# Reading the interface of a helical minibinder

The target is a putative Se/S carrier protein-like domain-containing protein from Clostridia, possibly a single domain of it: MQEFTLFTFPSTHQALKAERVLQAAGLEGRLLPMPREISSLCGLVLEVDREEEGKALEVLKGVVKLEKKVRIRKEQGLLKDIEEVIELEGQGAG

The starting binder has 88 residues: SNLMSKLRELLDGYIEFNKAVIRAHLRILKDQIERILYKVEEEGMSEDEAVREIRRAVKKSERNAKKLLRDVAKDFIRMVREEIERHQ

In silico complex, binder last:
Amino acid sequence: MQEFTLFTFPSTHQALKAERVLQAAGLEGRLLPMPREISSLCGLVLEVDREEEGKALEVLKGVVKLEKKVRIRKEQGLLKDIEEVIELEGQGAG
Amino acid sequence: SNLMSKLRELLDGYIEFNKAVIRAHLRILKDQIERILYKVEEEGMSEDEAVREIRRAVKKSERNAKKLLRDVAKDFIRMVREEIERHQ
């Protein structure tokens, strides 16, 4: 059982920028397709280990436009549970 | 400012967006297929059922990626048009 945090974005551009910013800061994160369980709309999310959520948010805040923070659990690589959905609109540069 | 330099930047970005979309979808597809193979090896799923499940996963991944790539292409074309108009 693994715990992750997904960041969502208002556009694919912001998601790509977020991955680059995170990588430049030396943090691990990866872009994945938006899970259907979170939204039926197309998009990319940035997945980080739950332990890195705070550092990732610090690095991304004010640099990219964030939409939501979604805490999840995975089992054998597959989404098992959505634990929390937190709105972040109004945070970030854009 | 140099219009051609800006258009080349947009192109580079478009190429990177395509790569990111495909990479993201392949990551999920890999996990899905590995889970199917685990079921064959450890949980008694038949090889015939595994092939059907893999085909379904591959086709779904392809369809979903195509939708997003289409949106990225539309955005790219719009940004190119806007950049040309801004230069005029």

The site on the target spans helix residues T12, H13, L16, E19 and R20, strand residues R30, L31, L32, P33, L44, K74 and L78, and loop residues C42, G43, Q76 and G77. Every structure here is predicted, and every binding outcome is inferred from those predictions, not measured.

Each candidate is made from the best design so far, the incumbent, and compared with it. The first incumbent is the starting binder, which has no reliable placement on the target.

## Around the target's P33 and C42

How does the binder fare with H to L at position 25 and R to D at position 27? It probably underperforms the incumbent, which stays. The changes remove an imidazole ring and reverse a charge on the binder's first helix. Neither design can be placed with confidence, so contacts cannot explain the difference.

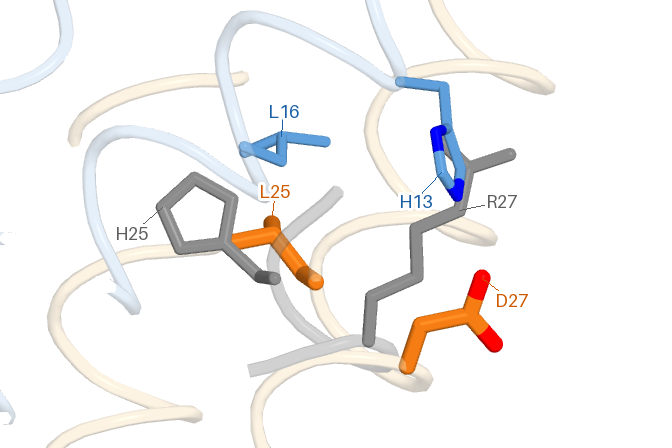
H to L at position 25 and R to D at position 27 near target H13 and L16, with the old binder overlaid on the new pose, old side chains gray, new ones orange and target residues blue. Dashes in these pictures mark polar contacts in a single prediction; only those that persist from model to model count as bonds in the text.

Is predicted binding lost with I to L at position 28? No, it is predicted to improve, and this candidate becomes the incumbent. The binder now has a well-defined pose, with L28 on its first helix resting against target P33. Isoleucine and leucine are the same size, but leucine branches farther from the backbone and is more at home in a helix, and either property may help it meet the proline ring.

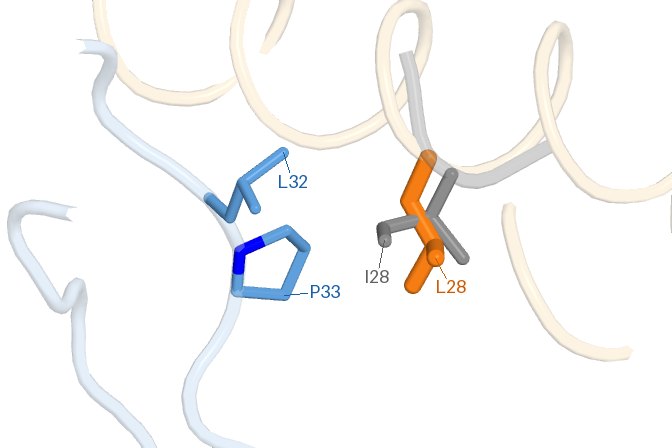
I to L at position 28, beside target L32 and P33.

Might R to E at position 35 with L to R at position 68 make a weaker binder in the model? Yes, it is predicted to be weaker, and neither change is kept. Binder E35 still lies against target Q76 and L78 but lacks arginine's hydrogen bond to Q76. On the second helix, L68 covers target C42, G43 and L44, whereas R68 retains only C42 and hydrogen-bonds to target T12. Elsewhere, binder A20 meets target L16 and binder A24 leaves target L31. A charge may suit the largely nonpolar patch under position 68 poorly, though either change could be responsible.

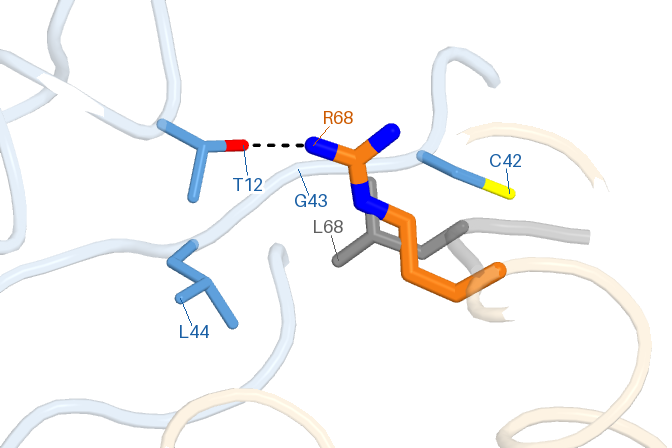
L to R at position 68, with target T12, C42, G43 and L44.

Would L to I at position 28 with D to W at position 71 likely compromise the binder's hold? Yes, the predicted loss is large, and the incumbent stays. Binder L28 leans on target P33 and binder D71 grazes target C42, but the candidate has no dependable pose. The starting binder, also with I28, lacks one too, which casts suspicion on isoleucine without clearing the bulky tryptophan.

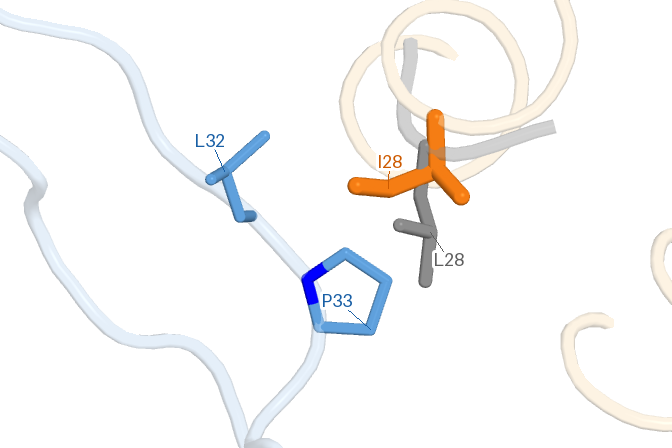
L to I at position 28, beside target L32 and P33.

## The target's helix and the binder's second helix

Would F to L at position 17 be a gain or a loss for modelled binding? A large predicted gain, and L17 joins L28 in the incumbent. On the first helix, F17 contacts target H13 and L16. Leucine keeps those contacts and adds target T12, which binder L68 now reaches as well. Replacing the rigid ring with a smaller hydrophobic side chain plausibly lets both binder helices settle against the target's helix.

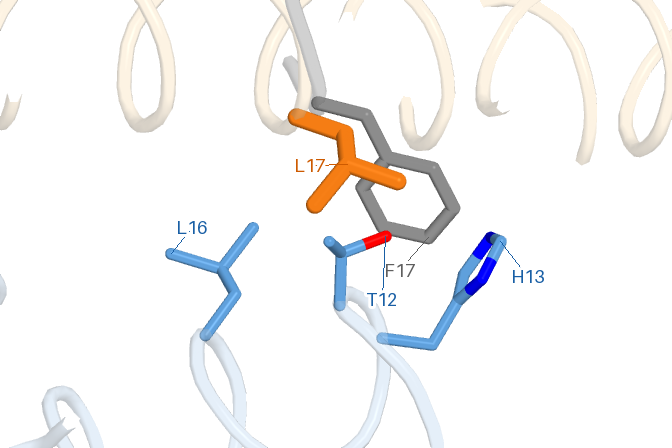
F to L at position 17, against target T12, H13 and L16.

Gain, loss or no change from D to Q at position 71? Essentially no change is predicted, so D71 stays. Both side chains merely brush target C42 from the second helix, suggesting that the negative charge matters little here.

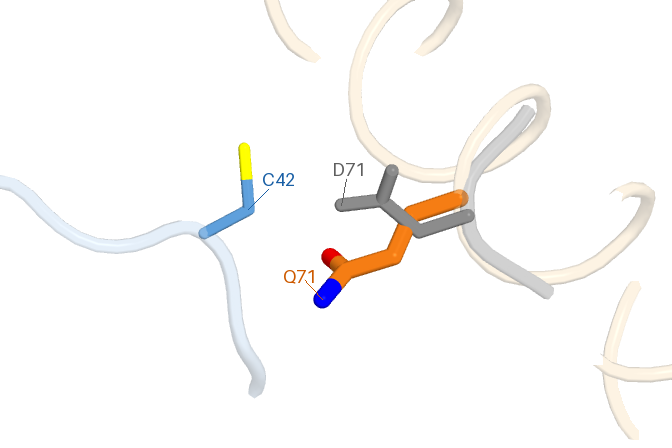
D to Q at position 71, near target C42.

How does E to Y at position 16 affect the binder? It probably underperforms the incumbent by a wide margin and is set aside. Binder E16, on the first helix, forms a salt bridge with target R20, while tyrosine lies against target L16 and R20. Added contact need not be favorable: the large ring may disturb how the neighboring helix surface sits, a cost separate from losing the charge pair.

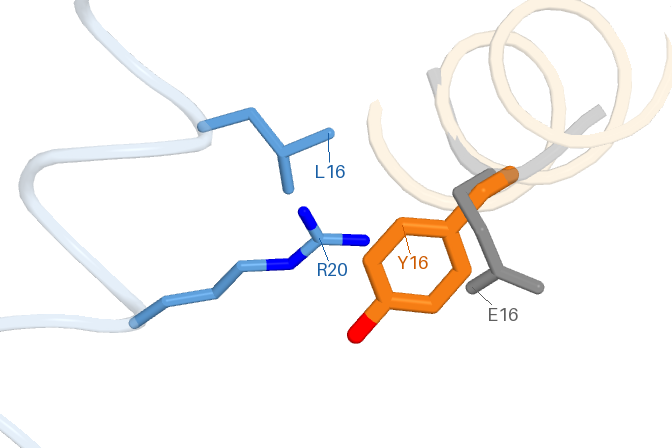
E to Y at position 16, with target L16 and R20.

Is modelled binding lost with K to E at position 60? No, it is predicted to be preserved, and the incumbent keeps K60. This second-helix lysine sits near the like charge of target R36, and glutamate turns that encounter into a salt bridge. The pairing brings no clear benefit, perhaps because water screens charges at the edge of the site.

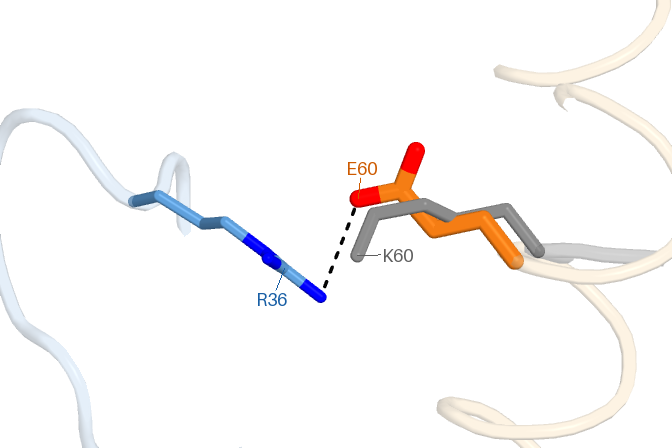
K to E at position 60, near target R36.

Might V to S at position 72 make a weaker binder in the model? Not weaker, just about equivalent in the prediction, so V72 remains. Valine touches target T12 from the second helix, while the smaller, polar serine makes no lasting contact. That bit of packing appears dispensable.

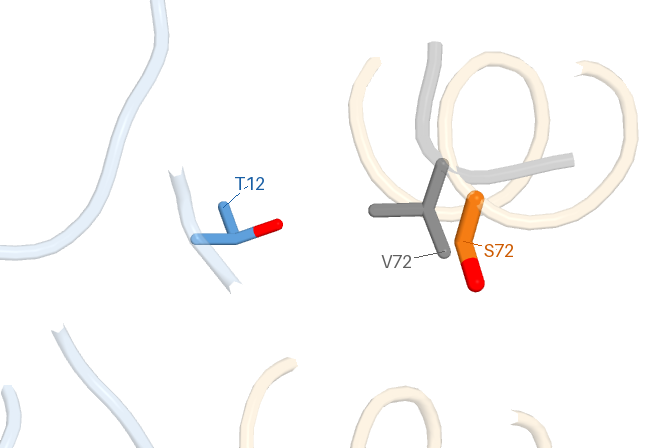
V to S at position 72, near target T12.

## The target's strands and the Q76 loop

Would R to E at position 27 with D to T at position 31 likely compromise the binder's hold? Unlikely; the predicted hold stays about the same, and so does the incumbent. Binder R27 pairs with target E19, lies along target R30 and L32, and hydrogen-bonds to the backbone of target L31. E27 instead takes over the salt bridge to target R30 from binder D31, while T31 meets target G77 and L78. Binder Y38 also loses target Q76, and binder L68 loses target T12. The new contacts may roughly offset the old.

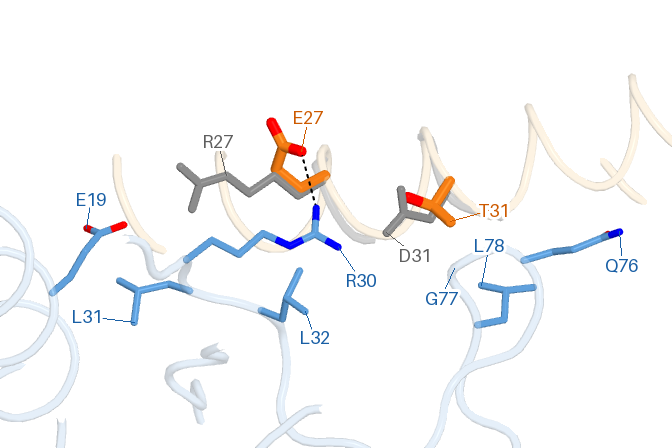
R to E at position 27 and D to T at position 31, among target E19, R30, L31, L32, Q76, G77 and L78.

Would D to Y at position 31 with R to A at position 35 be a gain or a loss? A gain in predicted binding, and both changes pass into the incumbent. Position 31 trades its salt bridge with target R30 for packing against target L32. Binder A35 keeps arginine's contact with target L78 but not Q76, and binder R27 loses its salt bridge to target E19. Uncharged side chains may suit this leucine-lined surface better, although neither change can claim the credit alone.

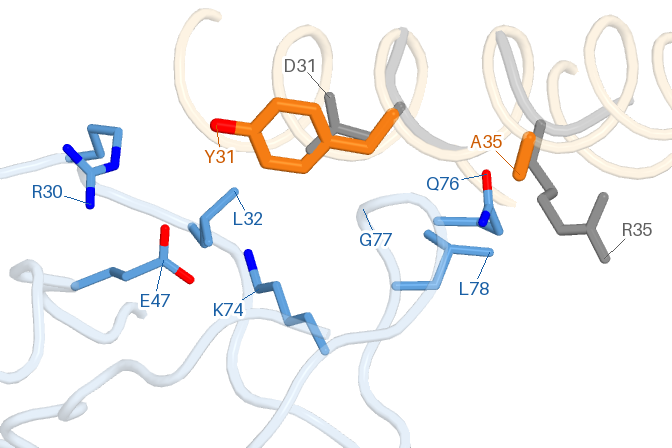
D to Y at position 31 and R to A at position 35, among target residues including R30, L32, Q76 and L78.

## Across both binder helices

Gain, loss or no change from M to S at position 79? No real change is predicted, and M79 stays. This second-helix methionine only skims target H13, so there seems little to lose when serine falls out of contact.

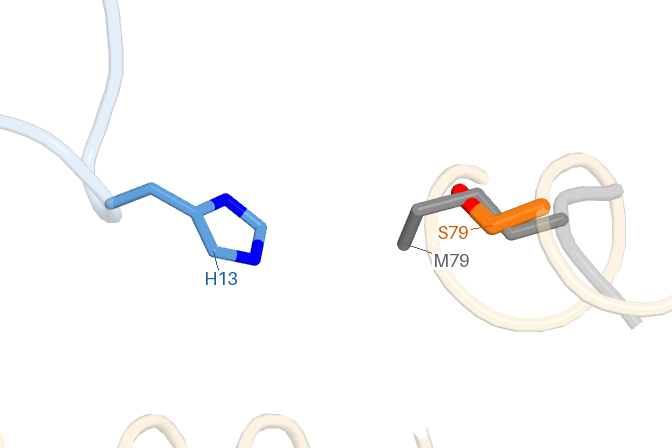
M to S at position 79, near target H13.

How does the binder fare with L to V at position 17 and L to M at position 68? It probably matches the incumbent, which keeps both leucines. Binder V17 retains target H13 but gives up T12 and L16. Binder M68 still covers target C42, G43 and L44 but not T12, and binder K67 parts from target C42. Both positions remain aliphatic, which may matter more than any particular contact. The earlier gain at position 17 may therefore owe more to removing the ring than to reaching target T12.

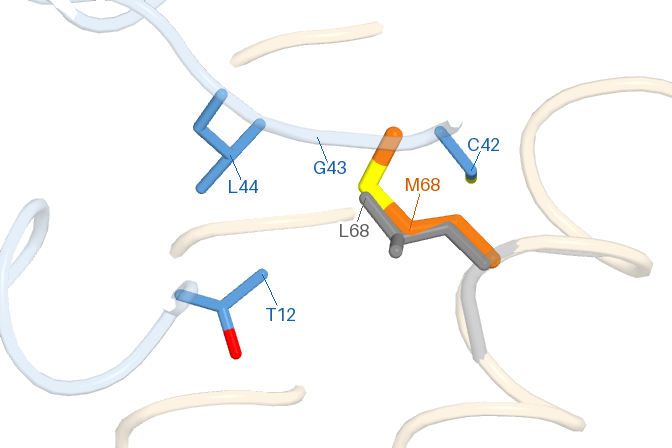
L to M at position 68, with target T12, C42, G43 and L44.

Is predicted binding lost with A to Y at position 24 and A to N at position 35? Yes, it is predicted to decline steeply, and both alanines stay. Binder A24 nestles against target L31 and L32, and binder A35 against target L78, whereas the candidate cannot be reliably placed. Where a methyl group already reaches the strand, a tyrosine ring probably has no room, though the polar asparagine may also contribute.

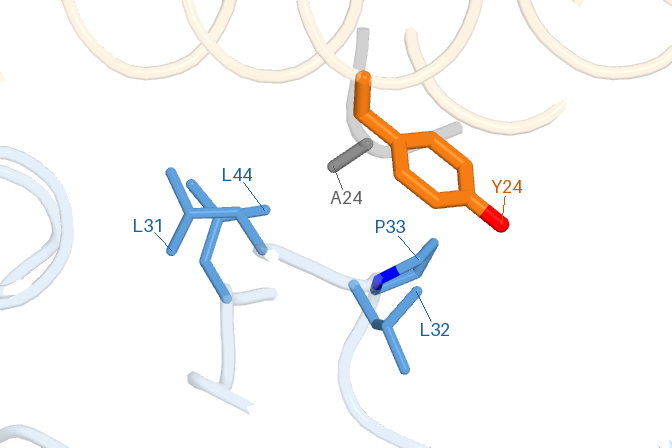
A to Y at position 24, with target L31, L32, P33 and L44.

Might E to Q at position 16 make a weaker binder in the model? It is predicted to be about equivalent, and E16 is retained. Glutamine gives up the salt bridge to target R20 and only brushes target L16 and R20. Since a neutral side chain of similar size is tolerated, tyrosine's poor showing here more likely reflects bulk than missing charge.

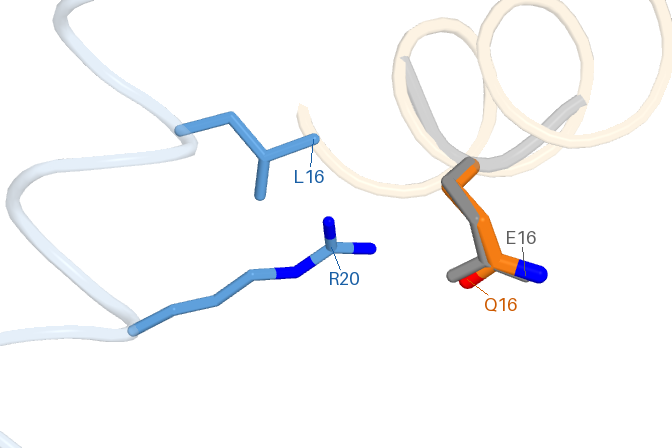
E to Q at position 16, with target L16 and R20.

Would D to A at position 71 likely compromise the binder's hold? Unlikely; the modelled hold is much the same, and the incumbent stands. Aspartate's glancing contact with target C42 disappears with alanine. Together with the glutamine result, this suggests a peripheral position.

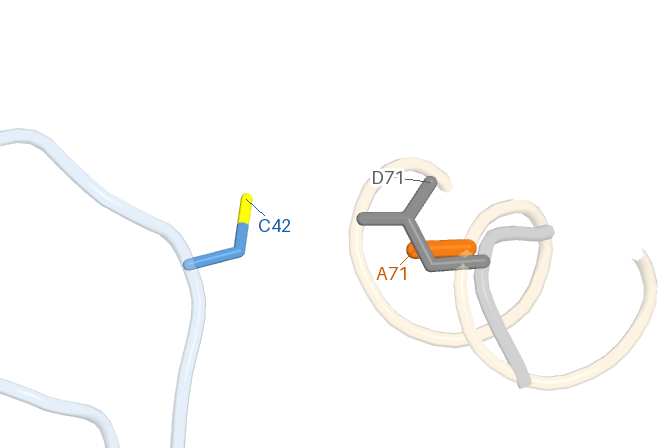
D to A at position 71, near target C42.

## The middle of the binder's first helix

Would Y to S at position 31 be a gain or a loss? Neither is predicted, so Y31 stays. Tyrosine rests on target L32, while serine makes only faint contact with target Q76, G77 and L78. The ring thus seems unnecessary, and the earlier paired gain may come from removing binder D31, binder R35 or both.

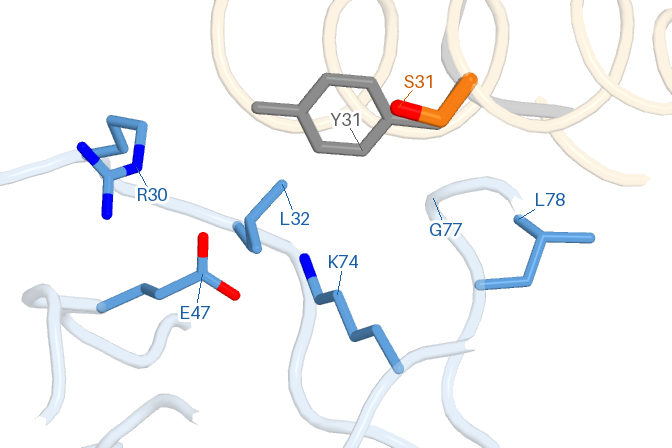
Y to S at position 31, among target residues including R30, L32, G77 and L78.

Gain, loss or no change from A to E at position 20? A large predicted loss, and the change is dropped. Binder A20 lightly touches target L16, L31 and L44, and with glutamate no trustworthy pose emerges. A longer, charged side chain would probably be crowded and stripped of water among these leucines. Light contact does not always mean a position is free to vary.

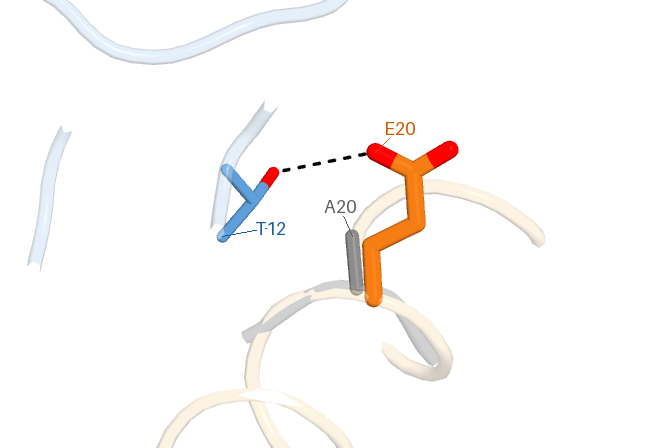
A to E at position 20 near target T12, with the old binder overlaid on the new pose.

How does R to S at position 27 affect the binder? It probably underperforms the incumbent, which keeps R27. Arginine stretches along target R30 and L32 and donates a hydrogen bond to the backbone of target L31, while serine scarcely reaches L32. Serine seems too short to offer a substitute interaction, as glutamate does with target R30 when accompanied by binder T31.

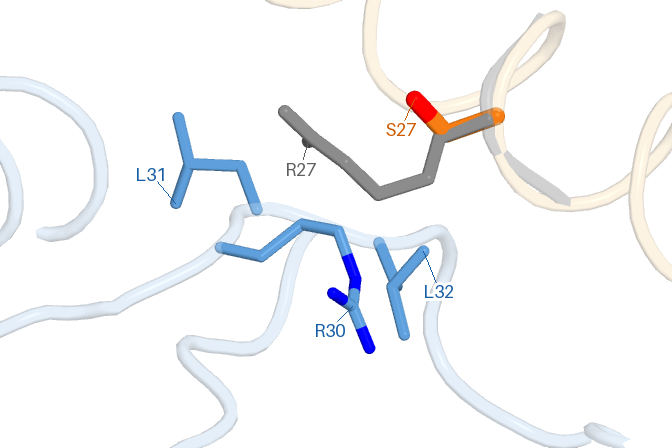
R to S at position 27, beside target R30, L31 and L32.

## The whole interface

The best design overall combines F to L at position 17, I to L at position 28, D to Y at position 31 and R to A at position 35. It is predicted to bind far better than the start, with a confidently modelled interface.

Its sequence is: SNLMSKLRELLDGYIELNKAVIRAHLRLLKYQIEAILYKVEEEGMSEDEAVREIRRAVKKSERNAKKLLRDVAKDFIRMVREEIERHQ

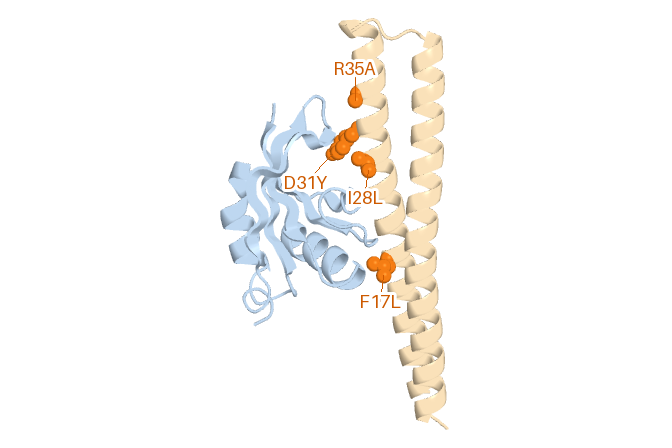
The whole final complex, with the target pale blue, the binder pale orange and side chains that differ from the start as orange spheres.

The predictions favor a binder whose first helix carries most of the interface. They prefer an aliphatic side chain to phenylalanine at position 17, by target H13, and leucine to isoleucine at position 28, on target P33. Alanine suits positions 20 and 24, which face the target's leucines, and position 27 is best served by a side chain long enough to engage the strand around target R30. Positions 31 and 35 do better as an uncharged pair. On the second helix, leucine or methionine at position 68 covers target C42, G43 and L44, though this evidence comes from paired changes.

Binder R23 pairs with target E19, and binder H25, Y38 and K67 touch target P33, Q76 and C42 respectively, but none is varied alone. Positions 60, 71, 72 and 79 tolerate the single changes tried, and making or breaking a peripheral salt bridge does little. The predictions argue against an aromatic ring at position 16, glutamate at 20 and serine at 27, and, less certainly, against bulk at 24 or a charge at 68.